# Nanobody design against a DUF2141 protein

Target, a DUF2141 domain-containing protein from Hyphomicrobiales: MLRTSIALAALLASVVPSAAADLSITVEGLRNRTGSLSVCLFRDSAEFPDCGASKSAIRRTVPASAAGQPIRFRDLAPGAYAVTVLHDENSDGKLDTNLLGIPKEGVGITNNRLPRFSAPTFGDARIEMPAGRRQTVTLVYW

Starting nanobody, numbered sequentially rather than by an antibody scheme: QVQLVESGGGLVQVGGSLRLSCVVSGSDFSRYTVGWYRQAPGKRREMVADIKSDGNINYAGSVKGRFTISRDNAKKTSYLQMNNVKPEDTGVYYCRLGYIIDYWGQGTQVTVSS

Computed backbone of the complex, before any changes:
């Protein structure tokens, strides 16, 4: 009498979430390739869209001459994010005096829903990682 | 269009008090950081205080305990209460509204005299 006991080898590997994913931002609609692009990644809706005063936003600055290459944020946990883009044609990082009626900066947000006469909300720019890992932001100049 | 108008500057004696106001139009004021910066002659513009949309406040070390920032979202107004002023507080005070691009007022002069 041969009784083969089949041991159920439950190889339930612990789910190791490979949840981290890179976000790629491609910037389009540059008026020119001078200066820099400042890209700001937000997770905290209370700080959006103020990159300059944010304590938690992740910043990337690249030359505008490199605008053909995606700007990357690596190893993002799953969840909601929002992105702002600023084209600083002066590259000095200093405050621009737009009150003179001469627009010098291009701005954009993820989803390209930049309101004309109000601040964008986090919801306007909201993307979900990892599904939204590839984004194109089109600049607007005033 | 977003506009910021500062008021309340002027001459104040050392140890005195002054209250600055910044009225904002053309924005959803309540959702943004509002801040006060100052620039003395020959110096860079420096942060004095800011208050975030959630009510979190930051002060420069040089003004902590002497200055108080506040906001009234219904009036779209920020206040900077300046107490126990010192000669080094002299400068032009600018209101800032934090957006993708910063918005600035034209500034209001504060002069501390002995």
């Amino acid at each position: 009498m041969l009784r083969t006991s089949i041991a159920l080898a439950a190889l339930l590997a612990s789910v190791v979430p490979s949840a981290a994913a890179d976000l790629s931002i491609t910037v389009e609609g540059l008026r020119n390739r001078t200066g820099s692009l400042s890209v700001c990644l937000f997770r905290d809706s209370a700080e959006f869209p103020d990159c300059g005063a944010s304590k938690s936003a992740i910043r990337r600055t690249v030359p505008a001459s490199a605008a053909g290459q995606p700007i990357r944020f690596r190893d993002l946990a799953p969840g909601a994010y929002a992105v702002t883009v600023l084209h600083d044609e002066n590259s000095d990082g200093k405050l621009d005096t737009n009150l003179l009626g001469i627009p010098k900066e291009g701005v954009g947000i993820t989803n390209n829903r930049l309101p004309r006469f109000s601040a964008p909300t986090f919801g306007d720019a909201r993307i979900e990682m990892p599904a939204g890992r590839r984004q194109t932001v089109t600049l607007v100049y005033w | 269009q977003v506009q910021l108008v500062e008021s309340g500057g002027g001459l104040v004696q050392v140890g005195g008090s002054l209250r600055l106001s910044c009225v904002v139009s053309g924005s959803d004021f309540s959702r943004y950081t509002v801040g006060w910066y100052r620039q003395a002659p020959g110096k860079r513009r420096e942060m004095v205080a800011d208050i975030k949309s959630d009510g979190n406040i930051n002060y420069a070390g040089s003004v902590k305990g002497r200055f108080t920032i506040s906001r009234d979202n219904a009036k779209k107004t920020s206040y900077l209460q300046m107490n126990n002023v010192k000669p080094e507080d002299t400068g032009v005070y600018y209101c800032r509204l934090g957006y993708i691009i910063d918005y600035w007022g034209q500034g209001t002069q504060v002069t501390v005299s002995s």

All structures and binding effects here, however plausible, are computed rather than measured.

## Design 1

Q: Is the nanobody's Tyr99Lys + Asp102Thr a gain or a loss for binding?

A: A predicted loss against the start. In CDR3, Tyr99 packs against target Ala119 and Pro120, while Asp102 sits near the like-charged target Asp50. Removing that repulsion sounds helpful, but the variant has no reliable pose to explain its result.

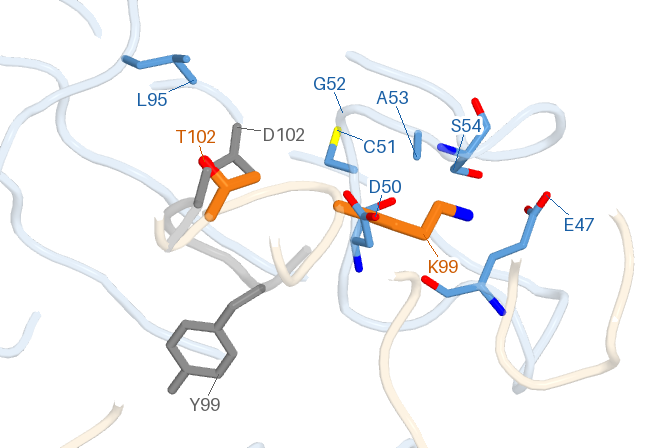
Tyr99Lys + Asp102Thr overlaid on the earlier pose near target Asp50, with old side chains gray, new ones orange and target residues blue. Throughout, dashed lines are the polar contacts of just the one model drawn; a bond that most other predictions lack is treated as absent in the text.

## Design 2

Q: Gly98Asn + Ile100Leu: good idea or bad idea?

A: Bad idea; predicted binding drops. Gly98 grazes target Asp50, and Ile100 rests on target Pro49, Thr84 and Val107. Added bulk or altered branching might spoil that fit, but the new pose is uncertain.

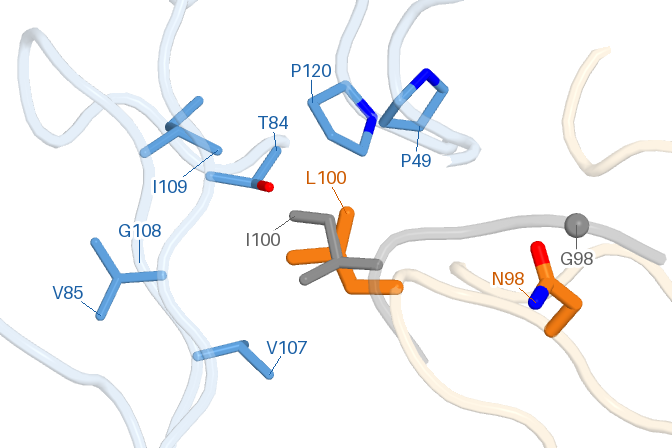
Gly98Asn + Ile100Leu near target Pro49, Thr84 and Val107.

## Design 3

Q: Would Thr33Ser + Tyr99Leu leave binding unaffected?

A: No, it is expected to drop. CDR1's Thr33 hydrogen-bonds to and packs against target Asp50. Serine keeps the hydroxyl but loses a methyl, and leucine replaces Tyr99's ring. Without a dependable pose, neither can be singled out.

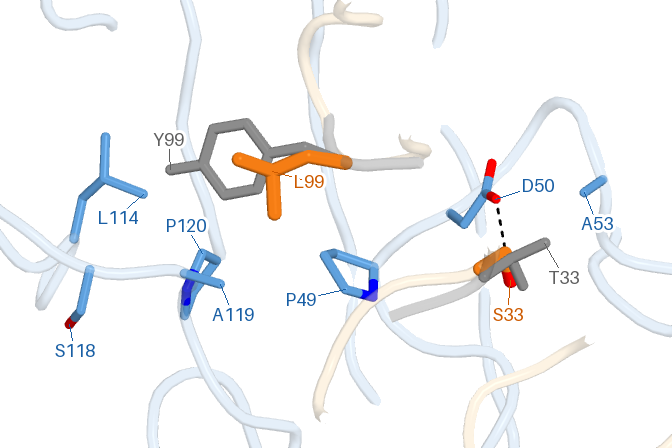
Thr33Ser + Tyr99Leu near target Asp50, Ala119 and Pro120.

## Design 4

Q: Is Tyr99Ser a gain or a loss?

A: A large predicted gain, making this the running best. Serine trades the ring's packing for light contact with target Pro49, Asp50, Cys51, Ala119 and Pro120, and binder Tyr32 stops packing on Pro49. Despite that lost packing, a small, neutral residue may fit better between these target loops.

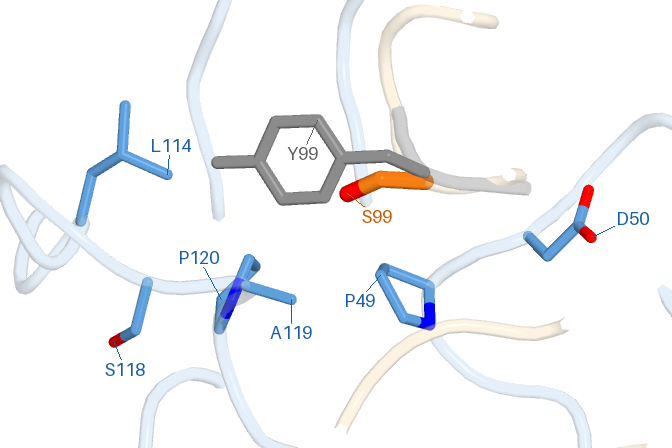
Tyr99Ser near target Pro49, Asp50, Ala119 and Pro120.

## Design 5

Q: Asp28Pro: good idea or bad idea?

A: Bad idea here; modelled binding drops. Either residue at this CDR1 position packs against target Ser118, and binder Asn58 gains packing on target Lys55. These contacts do not explain the loss.

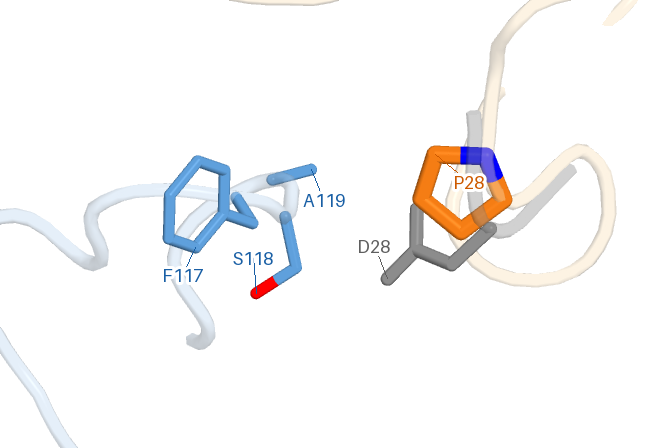
Asp28Pro beside target Phe117, Ser118 and Ala119.

## Design 6

Q: Is it true that the binder's Asp50Glu + Lys52Ser would leave binding unaffected?

A: No, predicted binding falls steeply. In CDR2, either acid only brushes target Ala53. Lys52 hydrogen-bonds to that alanine's backbone, whereas the shorter serine makes no lasting contact. Lost reach may matter, though neither mutation is tested alone.

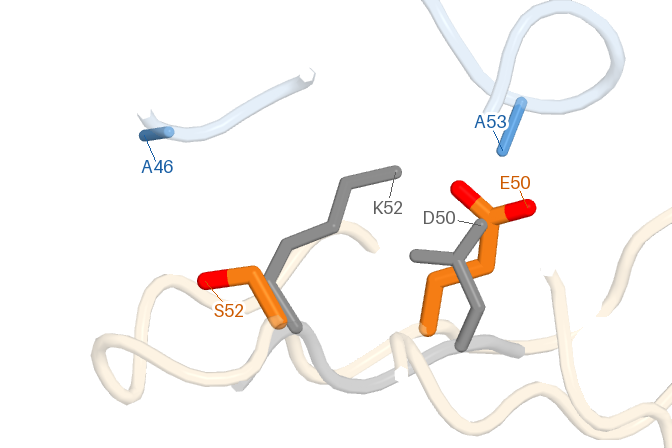
Asp50Glu + Lys52Ser near target Ala46 and Ala53.

## Design 7

Q: Does Asn58Pro gain or lose binding?

A: It loses heavily in the prediction. CDR2's Asn58 hydrogen-bonds to target Lys55; proline cannot, and may also strain the backbone. Contacts gained by binder Arg31, Thr33 and Ser53 apparently do not compensate.

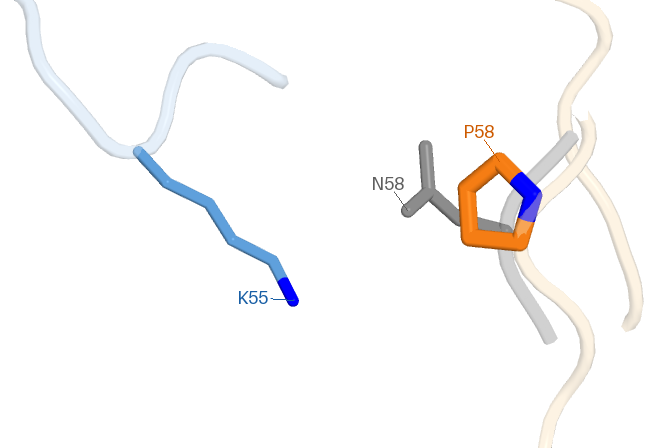
Asn58Pro beside target Lys55.

## Design 8

Q: Arg31Met + Asp102His: good idea or bad idea?

A: Bad idea; computed binding drops sharply. Arg31 in CDR1 skims target Ser118, Ala119 and Thr121. Replacing Asp102 again removes a repulsion with target Asp50, but no trustworthy pose emerges, leaving the cause open.

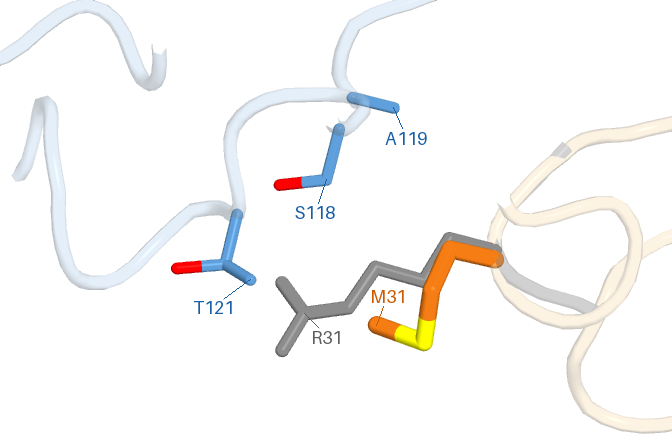
Arg31Met overlaid on the earlier pose near target Ser118, Ala119 and Thr121.

## Design 9

Q: Would Ser99Phe + Ile100Ser leave binding as it is?

A: No, a large drop is predicted, with no reliable pose. A ring returns to position 99, while serine removes the hydrophobic bulk resting on target Pro49, Thr84, Val107 and Pro120. Either could be costly.

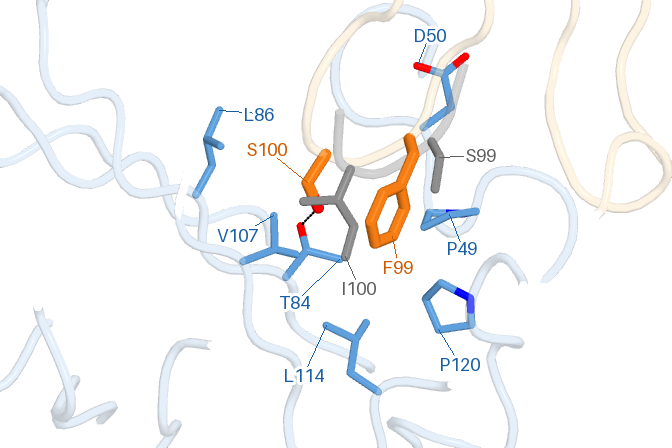
Ser99Phe + Ile100Ser near target Pro49, Thr84, Val107 and Pro120.

## Design 10

Q: Is Asp28Pro + Arg31Gly a gain or a loss?

A: A predicted gain, and the new running best, retaining Ser99. Proline keeps the packing on target Ser118, and glycine just grazes target Ala119. The pose shifts, bringing binder Tyr32 against target Pro49 and Pro120. Since Asp28Pro alone loses, glycine seems to make the difference, by itself or with proline, perhaps by letting CDR1 settle differently.

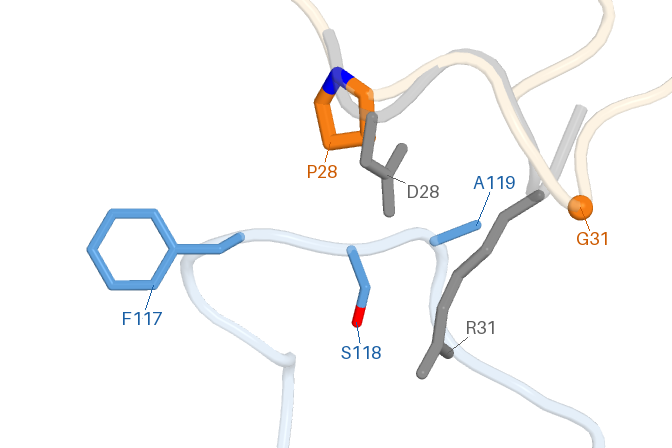
Asp28Pro + Arg31Gly, with the designs superimposed, near target Phe117, Ser118 and Ala119.

## Design 11

Q: Gly31Ser + Asp54Lys: good idea or bad idea?

A: Bad idea; expected affinity falls. Ser31 adds a hydrogen bond to target Ala119's backbone, but Lys54 in CDR2 gives up aspartate's packing on target Ala46. As the pose moves, binder Ile100 picks up target Pro120, while Tyr32 loses both target prolines. The losses seem to outweigh the gains.

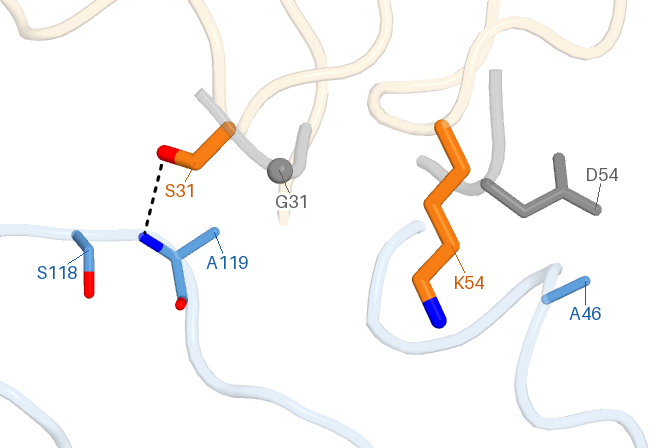
Gly31Ser + Asp54Lys near target Ala46, Ser118 and Ala119.

## Design 12

Q: Is it true that Arg96Tyr would leave binding unaffected?

A: No, predicted binding plunges, and the pose becomes uncertain. Arg96 in CDR3 forms a salt bridge with target Asp50, which neutral tyrosine cannot replace. This lone mutation suggests that the charge pair anchors the interface.

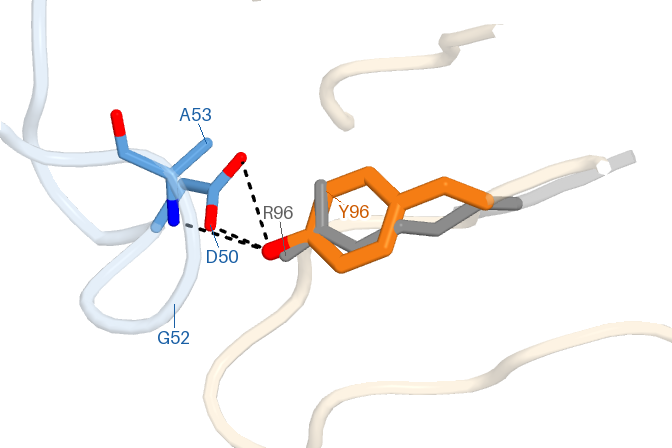
Arg96Tyr near target Asp50, Gly52 and Ala53.

## Design 13

Q: Is Gly31Ile + Ser53Arg a gain or a loss?

A: A large modelled loss. Ile31 packs against target Ser118 and Ala119, while Arg53 extends serine's light touch on target Ala46 to Phe48, Pro49 and Pro120. The pose shifts: binder Ile100 gains target Pro120, but Tyr32 again loses both prolines, and Ile101 loses target Glu105. The added bulk may displace better contacts.

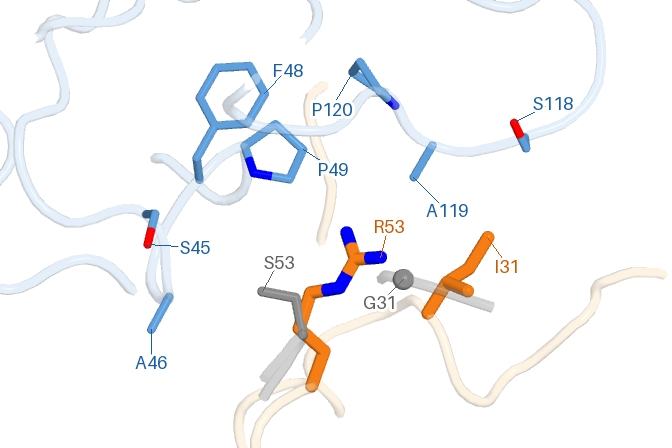
Gly31Ile + Ser53Arg near target Ala46, Phe48, Ser118 and Ala119.

## Design 14

Q: Ser30Val + Arg96Tyr: good idea or bad idea?

A: Bad idea; predicted binding falls far, with no dependable pose. Ser30 in CDR1 only brushes target Ala119. Valine there fails to rescue Arg96Tyr, which removes the salt bridge to target Asp50.

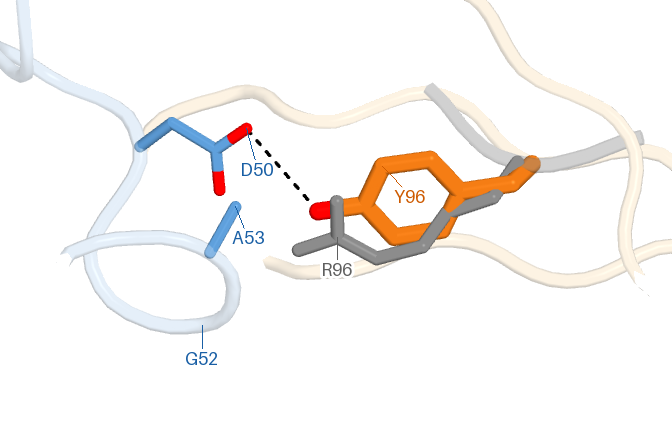
Arg96Tyr beside target Asp50, Gly52 and Ala53.

## Design 15

Q: Would binding be unaffected by Ser99Asp + Ile100Pro?

A: No, a steep drop is expected. Aspartate puts negative charge where serine grazes target Asp50, and proline constrains CDR3 while removing the isoleucine that rests on target Pro49, Thr84 and Val107. With the pose uncertain, both explanations remain tentative.

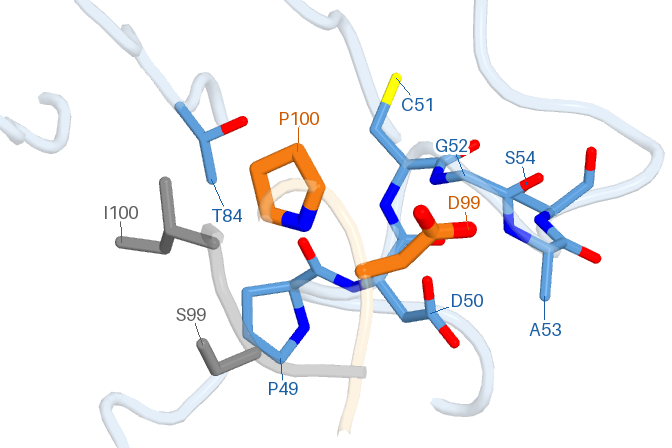
Ser99Asp + Ile100Pro overlaid on the earlier pose near target Pro49, Asp50 and Thr84.

## Design 16

Q: Does Pro28Arg bring a gain or a loss?

A: A large predicted loss. Arginine still packs against target Ser118. Binder Tyr32 gains a hydrogen bond to target Ala119's backbone but yields target Pro120 to Ile100, and Ile101 loses target Glu105. With Gly31 present, proline's rigidity may help position the loop.

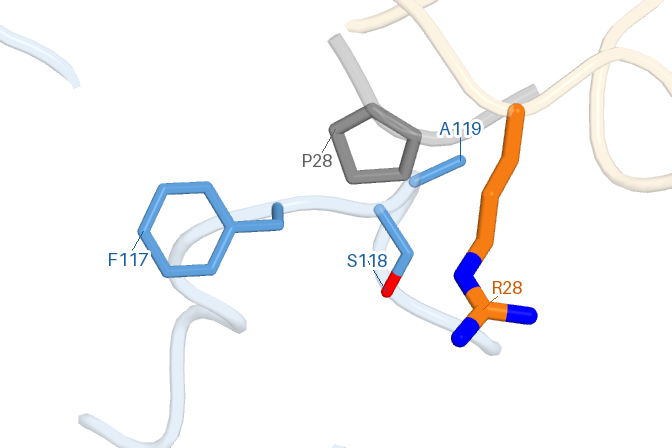
Pro28Arg beside target Phe117, Ser118 and Ala119.

## Design 17

Q: Pro28Gln + Tyr32Ile: good idea or bad idea?

A: Bad idea; computed affinity drops sharply. Glutamine keeps the contact with target Ser118, but isoleucine packs only on target Ala119, where tyrosine also covers Pro49 and Pro120. Aromatic rings suit proline surfaces, though losing Pro28 may also contribute.

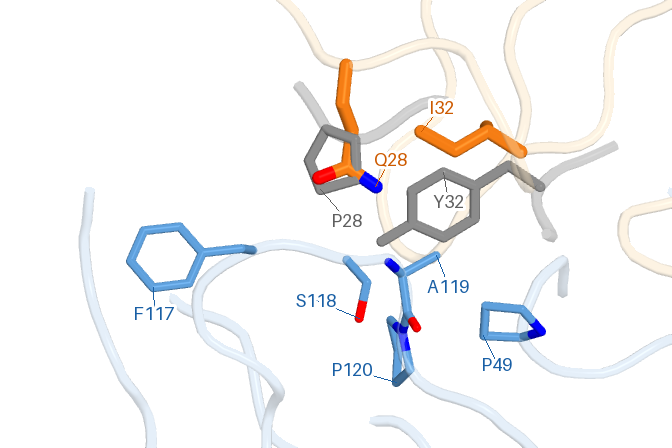
Pro28Gln + Tyr32Ile near target Pro49, Ser118, Ala119 and Pro120.

## Design 18

Q: Is it true that Ser53Asn + Ile101Val would leave binding unaffected?

A: No, predicted binding rises, and both mutations are kept. Where serine skims target Ala46, asparagine packs against it and hydrogen-bonds to the backbone of target Ser45, Ala46 and Phe48. Valine keeps isoleucine's packing on target Glu105 but not Leu86 or Val107, and binder Pro28 gains target Phe117. The amide's bonds are a plausible source of the gain, though neither mutation is isolated.

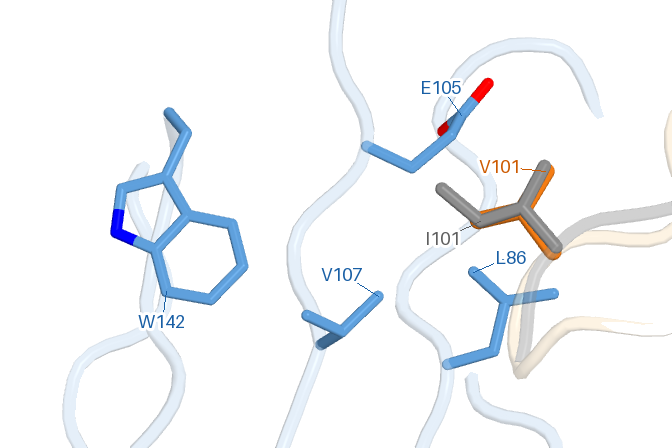
Ile101Val near target Leu86, Glu105 and Val107.

## What this target wants

Design 18 is the overall best, with a confidently modelled interface and far better predicted binding than the start. It carries Asp28Pro + Arg31Gly + Ser53Asn + Tyr99Ser + Ile101Val.

Final sequence: QVQLVESGGGLVQVGGSLRLSCVVSGSPFSGYTVGWYRQAPGKRREMVADIKNDGNINYAGSVKGRFTISRDNAKKTSYLQMNNVKPEDTGVYYCRLGSIVDYWGQGTQVTVSS

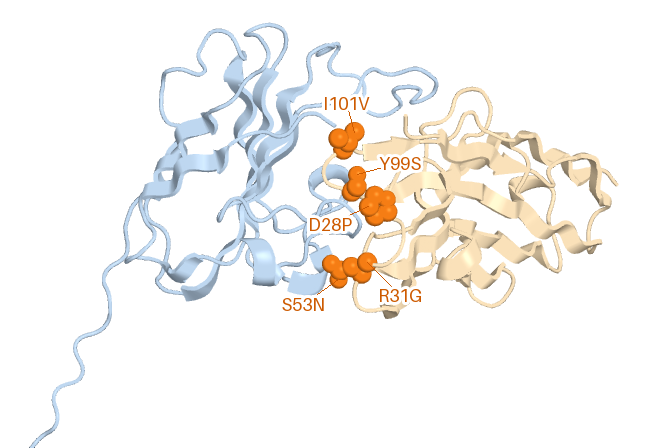
The final complex, with the target pale blue, the binder pale orange and side chains differing from the start as orange spheres.

The predictions favor a positive Arg96 paired with target Asp50, which binder Thr33 also packs against. They favor an aromatic Tyr32 across target Pro49, Ala119 and Pro120, and a hydrophobic Ile100 on target Pro49, Thr84 and Val107. Around these, the binder does best with a small, neutral Ser99 and with Pro28 accompanied by Gly31. Asn53, whose amide meets exposed target backbone, is favored together with Val101, which rests on target Glu105.

The predictions argue against replacing binder Arg96 or Pro28 in the improved loop, and against proline at 58. More tentatively, since the evidence comes mostly from paired mutations, avoid bulk at 31 or 99, negative charge at 99, shortening Lys52 and replacing Ile100. Binder Asp102 remains near target Asp50, yet neither design removing that repulsion improves predicted binding.